Designing a minibinder for a Desulfobulbales SGNH esterase domain protein

The target is an SGNH hydrolase-type esterase domain-containing protein from Desulfobulbales.

Target sequence: MTIKKQKPQGTFLFLGDFFIASYDWQKRMPFFQVYSFGVMDEKVNGLLARLQEVENKVHKPDIILIMSGMNNVVEHDYTFVNQLRRIVIRLTSRFPEAEIIVNSLPLAKIPVVVDNAIHHLNLNIKEMAAQTGSCYLDNFDIMAEKGESIFNQDGINLTSKAYDRWARSILEYVSFLFEDD

Starting binder sequence: MKRRLKKGSPMYVIILVLILYLSPDFDPEKALEVLKKKAEEADPEYKEAYETAYRMLKEIVEEQ

In silico complex, binder last:
Amino acid sequence: MTIKKQKPQGTFLFLGDFFIASYDWQKRMPFFQVYSFGVMDEKVNGLLARLQEVENKVHKPDIILIMSGMNNVVEHDYTFVNQLRRIVIRLTSRFPEAEIIVNSLPLAKIPVVVDNAIHHLNLNIKEMAAQTGSCYLDNFDIMAEKGESIFNQDGINLTSKAYDRWARSILEYVSFLFEDD
Amino acid sequence: MKRRLKKGSPMYVIILVLILYLSPDFDPEKALEVLKKKAEEADPEYKEAYETAYRMLKEIVEEQ
Repeated sequence: MTIKKQKPQGTFLFLGDFFIASYDWQKRMPFFQVYSFGVMDEKVNGLLARLQEVENKVHKPDIILIMSGMNNVVEHDYTFVNQLRRIVIRLTSRFPEAEIIVNSLPLAKIPVVVDNAIHHLNLNIKEMAAQTGSCYLDNFDIMAEKGESIFNQDGINLTSKAYDRWARSILEYVSFLFEDD
Repeated sequence: MKRRLKKGSPMYVIILVLILYLSPDFDPEKALEVLKKKAEEADPEYKEAYETAYRMLKEIVEEQ
């Protein structure tokens, strides 16, 4: 059984922490080249520190999705948005043709996170995305529909169903970035 | 704007296919019917793209 491999029709780069690492993005995005570089326990400064390694491994991504900061929040570090800005600026310089999408953080329901902390951080992340000319994707509020939680019983990790919804919402957002011929 | 992302491109077609495939109420027969109908109704310049989308979704669905 020799199957002729199809040429990838585009490239996605996923960067982040355990949210990114815990899902097989390549399996859900056949026909694309997918680089999934999530690091489970990483904070935003860790992602910034390893960008050279990422840049060496990835060739001409079309879409870069970044979601980082929850490990900072869990440790009461609310000062990471400028580090996200530095990541976005560097990736914009390295990959000028890529669309960079900064994802909102989900509103985790765990005791160490004060109710409005993530909401206020997401406002800052959105403003940073606007200031850097990158895209901002705020999809978790929509995914948190009445009567169904996006979180496992631990209040922070996403369910399998929520991951599929997240992947779909990313593709829907990306579809709106395409221009008419 | 990046200028690389055009609706006439194969990338756009594949994204549409995957959006259908990842739908919570995904029904392979109905999704293929939708793509076939879109191909029949498309302007000539987009007809081949929708036919390609139909074949790609069929391949995904038939992969076991």

All structures and binding effects described here are computed rather than measured.

1. Problem: In the starting binder, loop residue K7 lies against target F178, E179 and D180, with a backbone hydrogen bond to E179 and a salt bridge to D180. What does K7H do? Solution: It is predicted to impair binding, so the starting design remains the current lead. Histidine keeps the packing and backbone bond, and a hydrogen bond replaces the salt bridge. A rigid ring may suit this stretch less well than a flexible chain.

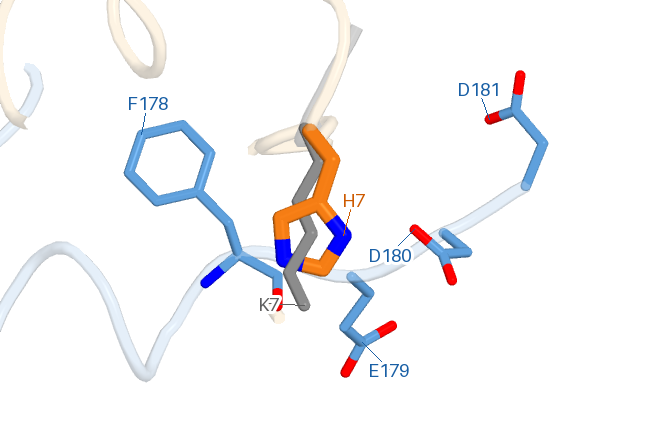
K7H beside target residues F178 to D181, with the old side chain gray, the new one orange and the target's residues blue. The close-ups each come from a single predicted structure, whose polar contacts are dashed; the text goes by what most predictions agree on, which may be fewer bonds.

2. Problem: How does K7Q fare, replacing the lysine paired with target D180 by a neutral amide? Solution: The variant gives a predicted loss. Glutamine hydrogen-bonds to D180, and binder M11 loses touch with target F12. The neutral polar tip seems a poor substitute for the charged one.

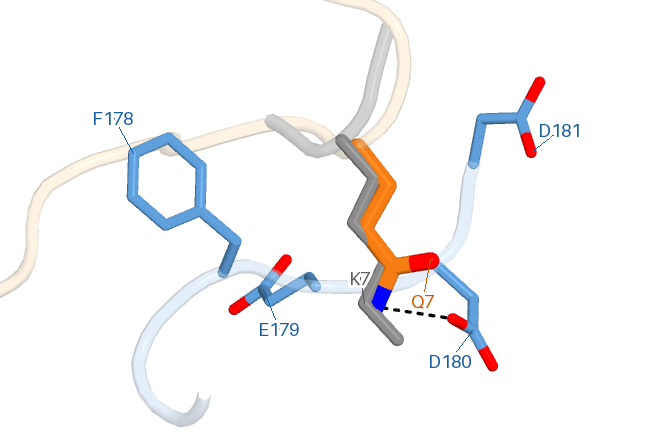
K7Q with target F178, E179, D180 and D181.

3. Problem: What follows when K7M puts a nonpolar chain where lysine meets target F178 to D180? Solution: Predicted binding is about the same, and the current lead keeps K7. The local packing and backbone bond persist, while the salt bridge goes and binder Y12 leaves target S175. The charge thus appears dispensable, perhaps because methionine mimics lysine's long hydrocarbon stem.

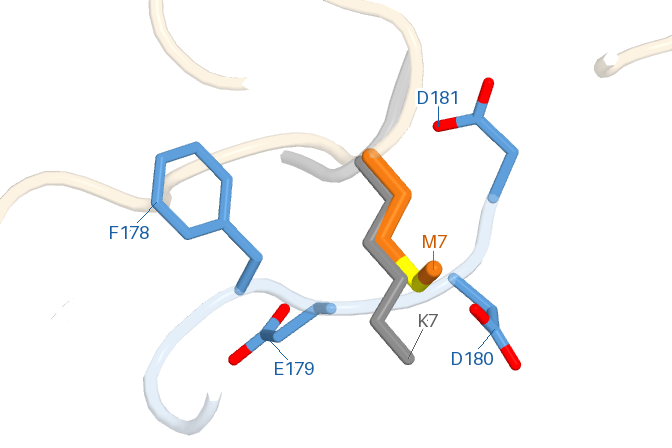
K7M alongside target residues F178 to D181.

4. Problem: L22, in the binder's first helix, rests on target A167 and R168. What is the effect of L22H? Solution: Predicted binding hardly changes, and the edit is not kept. Histidine meets target R28 instead, as does the backbone of binder L18, which leaves target L171. These and other shifts may cancel out.

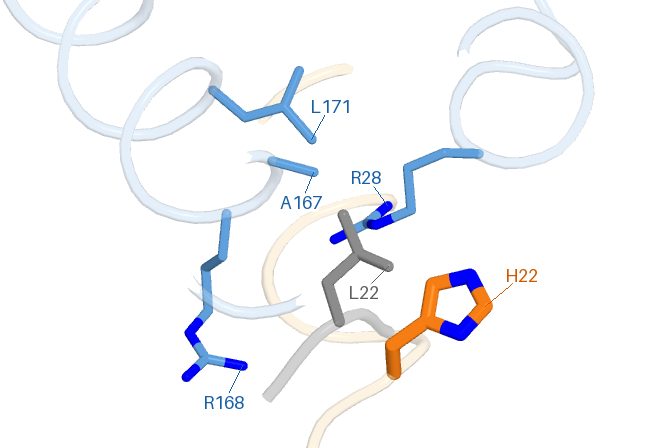
L22H among target R28, A167, R168 and L171.

5. Problem: What if K7Y places an aromatic ring where lysine touches target F178, E179 and D180? Solution: A predicted loss results. Tyrosine retains the packing and backbone bond without the salt bridge, and binder M11 and Y12 lose target F12 and S175, respectively. As with histidine, a ring may fit awkwardly here.

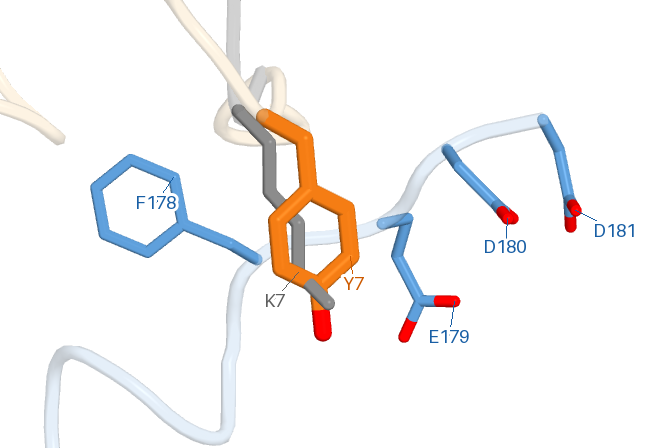
K7Y next to target residues F178 to D181.

6. Problem: First-helix residue L18 nestles among target M29, P30, F32 and L171. How does the smaller side chain of L18V fare? Solution: The prediction is essentially unchanged, so L18 stays. Valine trades P30 for target F31, while binder Y21 picks up P30. This hydrophobic patch seems to tolerate the smaller residue because neighbours adjust.

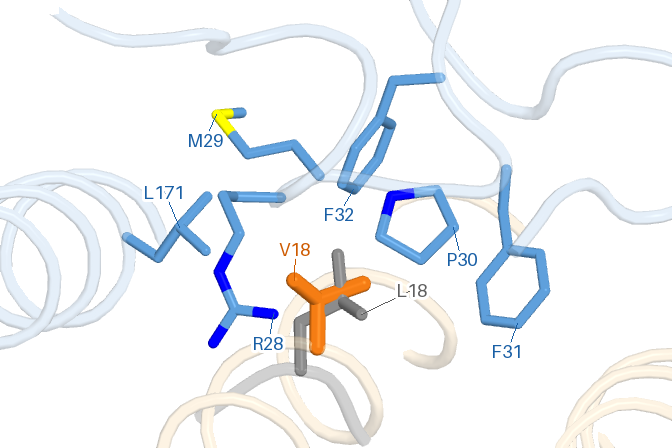
L18V with target residues R28 to F32 and L171.

7. Problem: What does L22E do by placing an acid where leucine contacts target A167 and R168? Solution: It is predicted to impair binding. Glutamate forms a salt bridge with R168 but gives up A167, and binder M56 parts from target F31 amid other shifts. The new ion pair may not repay the cost of drawing a charge out of water.

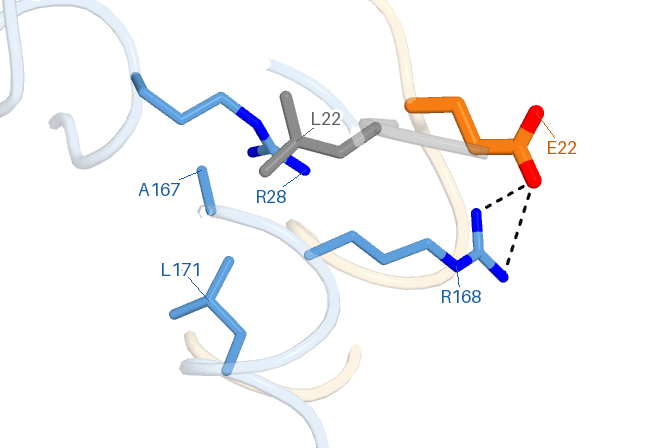
L22E near target R28, A167, R168 and L171.

8. Problem: Y12, early in the binder's first helix, leans on target S175 and F178. What comes of Y12L? Solution: The edit brings a predicted loss, leaving the starting design as the current lead. Leucine reaches both partners, but binder P10 and M11 lose target Q9 and F12, respectively. Tyrosine's broad ring probably covers this surface better.

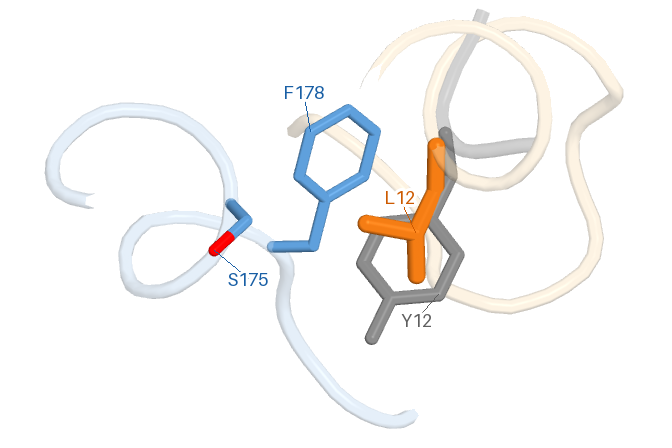
Y12L facing target S175 and F178.

9. Problem: I60, in the binder's third helix, touches target P30 and F31. How does I60Y compare? Solution: It is predicted to improve binding, and this variant becomes the current lead. Tyrosine has the same partners. Elsewhere, binder L22 reaches target R28, the backbone of binder M56 hydrogen-bonds to target Q6, and binder M11 exchanges target F12 for Q9. An aromatic face plausibly suits the proline and phenylalanine rings, though the wider shifts may contribute.

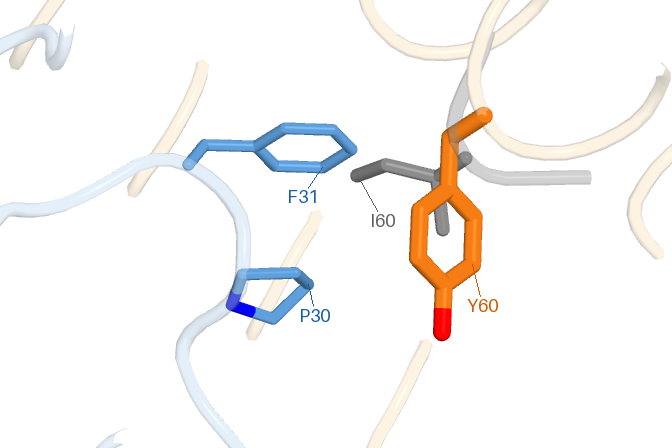
I60Y at target P30 and F31, with the old binder laid onto the new pose.

10. Problem: In the current lead, first-helix residue I15 sits among target F32, L171, S175 and F178. What does its isomer do in I15L? Solution: The predicted loss is large, and I15 stays. Leucine contacts target V174 in place of S175, and the bond between binder M56 and target Q6 disappears. Since size and hydrophobicity are nearly equal, the position of the branch probably matters.

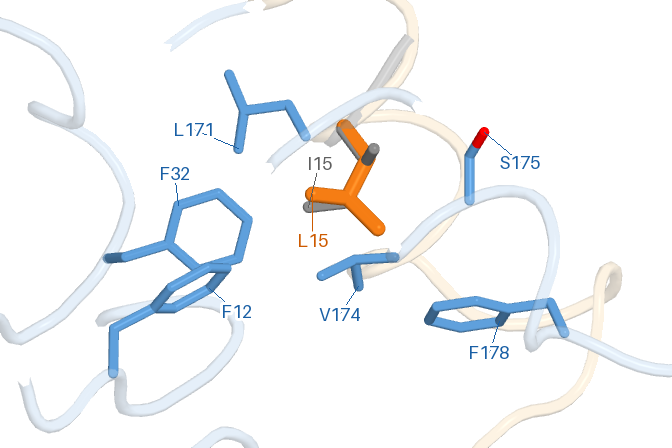
I15L surrounded by target F12, F32, L171, V174, S175 and F178.

11. Problem: M11, near the start of that binder helix, contacts target Q9, F32, D62 and F178. What happens with M11F? Solution: This variant shows a predicted loss. Phenylalanine keeps those partners and adds target G10, while the backbone of binder K7 bonds to target D181. The contacts do not explain the result.

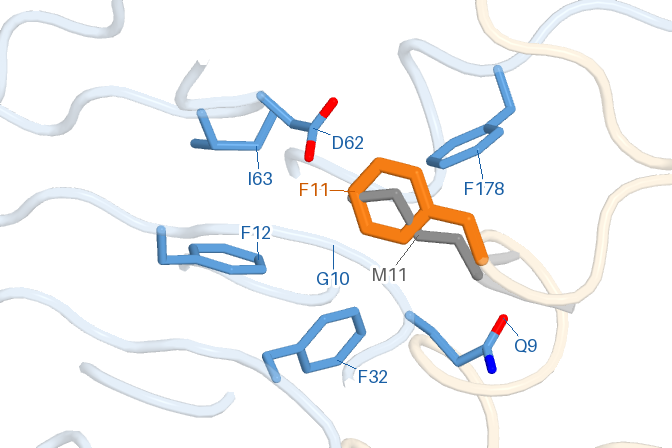
M11F with target Q9, G10, F12, F32, D62, I63 and F178.

12. Problem: First-helix residue I14 lies against target Q9, F31 and F32. What does I14L bring? Solution: It brings a predicted gain and joins I60Y in the current lead. Leucine touches the same residues, while binder L57 reaches F31 and binder K2 forms a salt bridge with target E99. Moving the branch away from the backbone may let the helices settle better around F31.

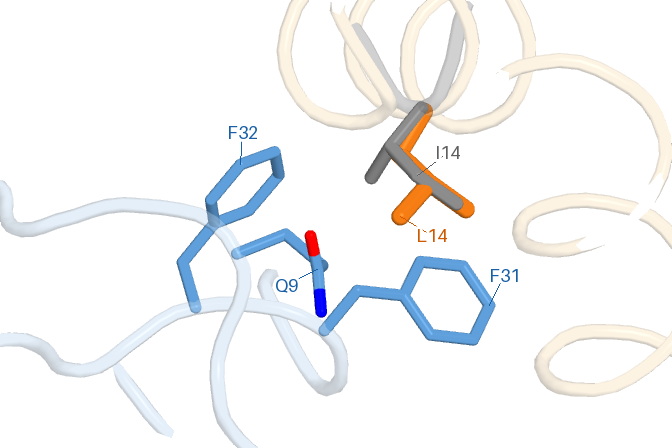
I14L against target Q9, F31 and F32.

13. Problem: With L14 beside it, binder I15 contacts target F12, F32, L171, S175 and F178. How does I15L behave in this setting? Solution: Again it is predicted to impair binding severely. Leucine gains target V174 but loses F12 and S175, and binder Y21 leaves target R28. The repeat suggests that the pocket prefers isoleucine's shape.

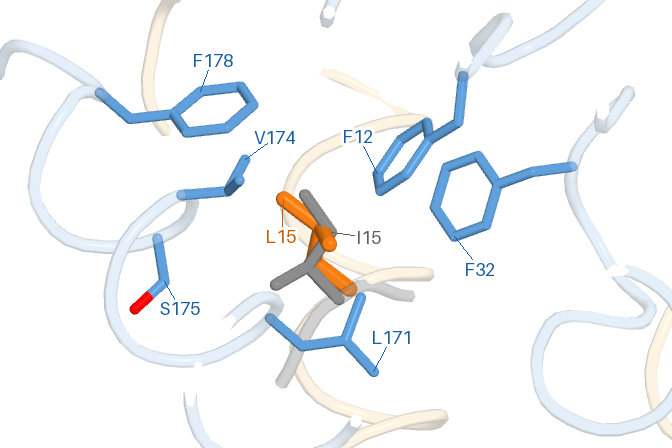
I15L amid target F12, F32, L171, V174, S175 and F178.

14. Problem: Binder M11 now touches target F12 as well as Q9, F32, D62 and F178. What does M11F do here? Solution: This time the predicted loss is large. The ring lacks the Q9 contact, and the salt bridge from binder K2 to target E99 breaks. Flexible methionine probably threads between these residues more easily than a rigid ring.

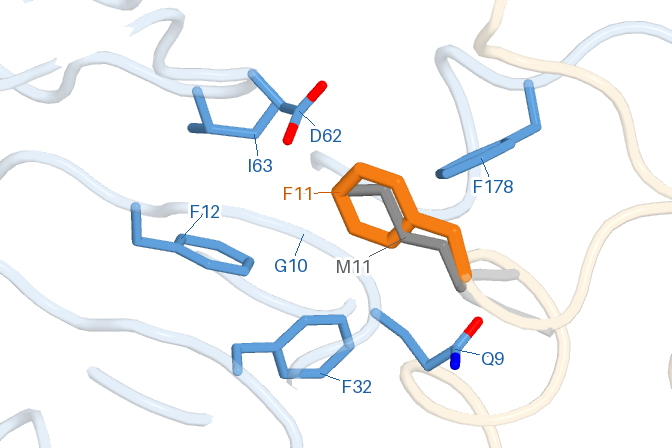
M11F among target Q9, G10, F12, F32, D62, I63 and F178.

15. Problem: E45, in the binder's third helix, lies near target D181, which is also negative. What is the effect of shortening it with E45D? Solution: Predicted binding stays level, and the edit is not adopted. Aspartate has no lasting target contact, while binder R3 and R4 form salt bridges with target E97 and E179, respectively. These charge interactions may count for little.

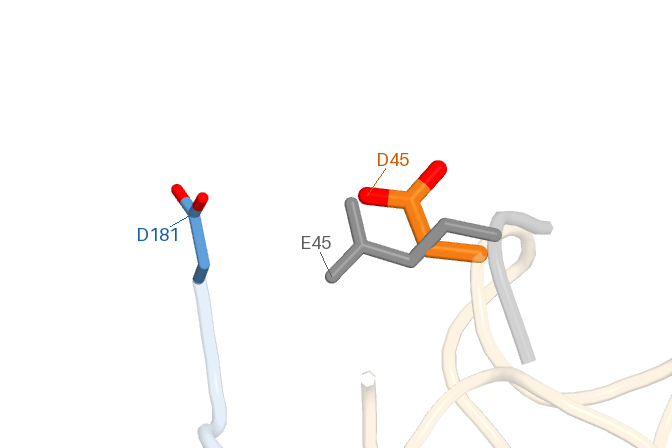
E45D and target D181.

16. Problem: What happens when Y12A trims the binder ring lying on target S175 and F178 to a methyl group? Solution: The edit is predicted to impair binding sharply and is dropped. Alanine reaches only F178, and binder M11 loses target Q9. Together with Y12L, this suggests a need for a broad side chain.

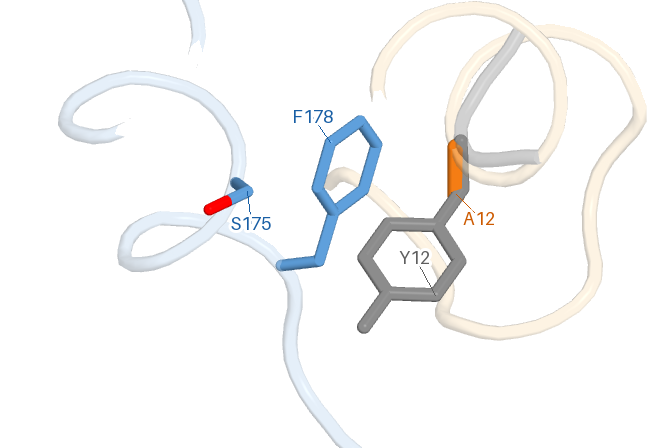
Y12A opposite target S175 and F178.

The best design overall is I14L/I60Y, a large predicted gain over the start, with a confidently modelled interface.

Final binder sequence: MKRRLKKGSPMYVLILVLILYLSPDFDPEKALEVLKKKAEEADPEYKEAYETAYRMLKEYVEEQ

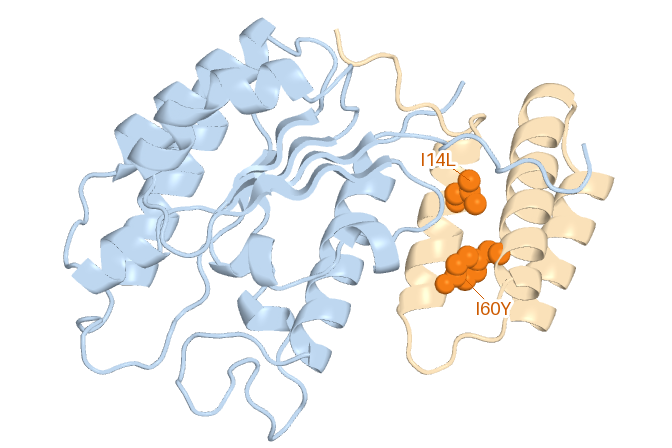
The whole final complex, with the target pale blue, the binder pale orange and the I14L/I60Y side chains as orange spheres.

The predictions favor a binder whose first helix lays well-fitted hydrophobic side chains across target F12, F31, F32, L171 and F178. They prefer flexible methionine at binder position 11, broad tyrosine at 12, leucine at 14 and isoleucine at 15, supported by tyrosine at 60 against target P30 and F31. Shape needs judging site by site, since replacing isoleucine with leucine gives a predicted gain at 14 and a large predicted loss at 15.

Binder position 7, whose backbone bonds to target E179, does best with lysine or methionine. Position 18 accepts leucine or valine, and 22 accepts leucine or histidine. The predictions argue against rings or glutamine at 7, phenylalanine at 11, leucine or alanine at 12, leucine at 15, and glutamate at 22, even though it adds a salt bridge.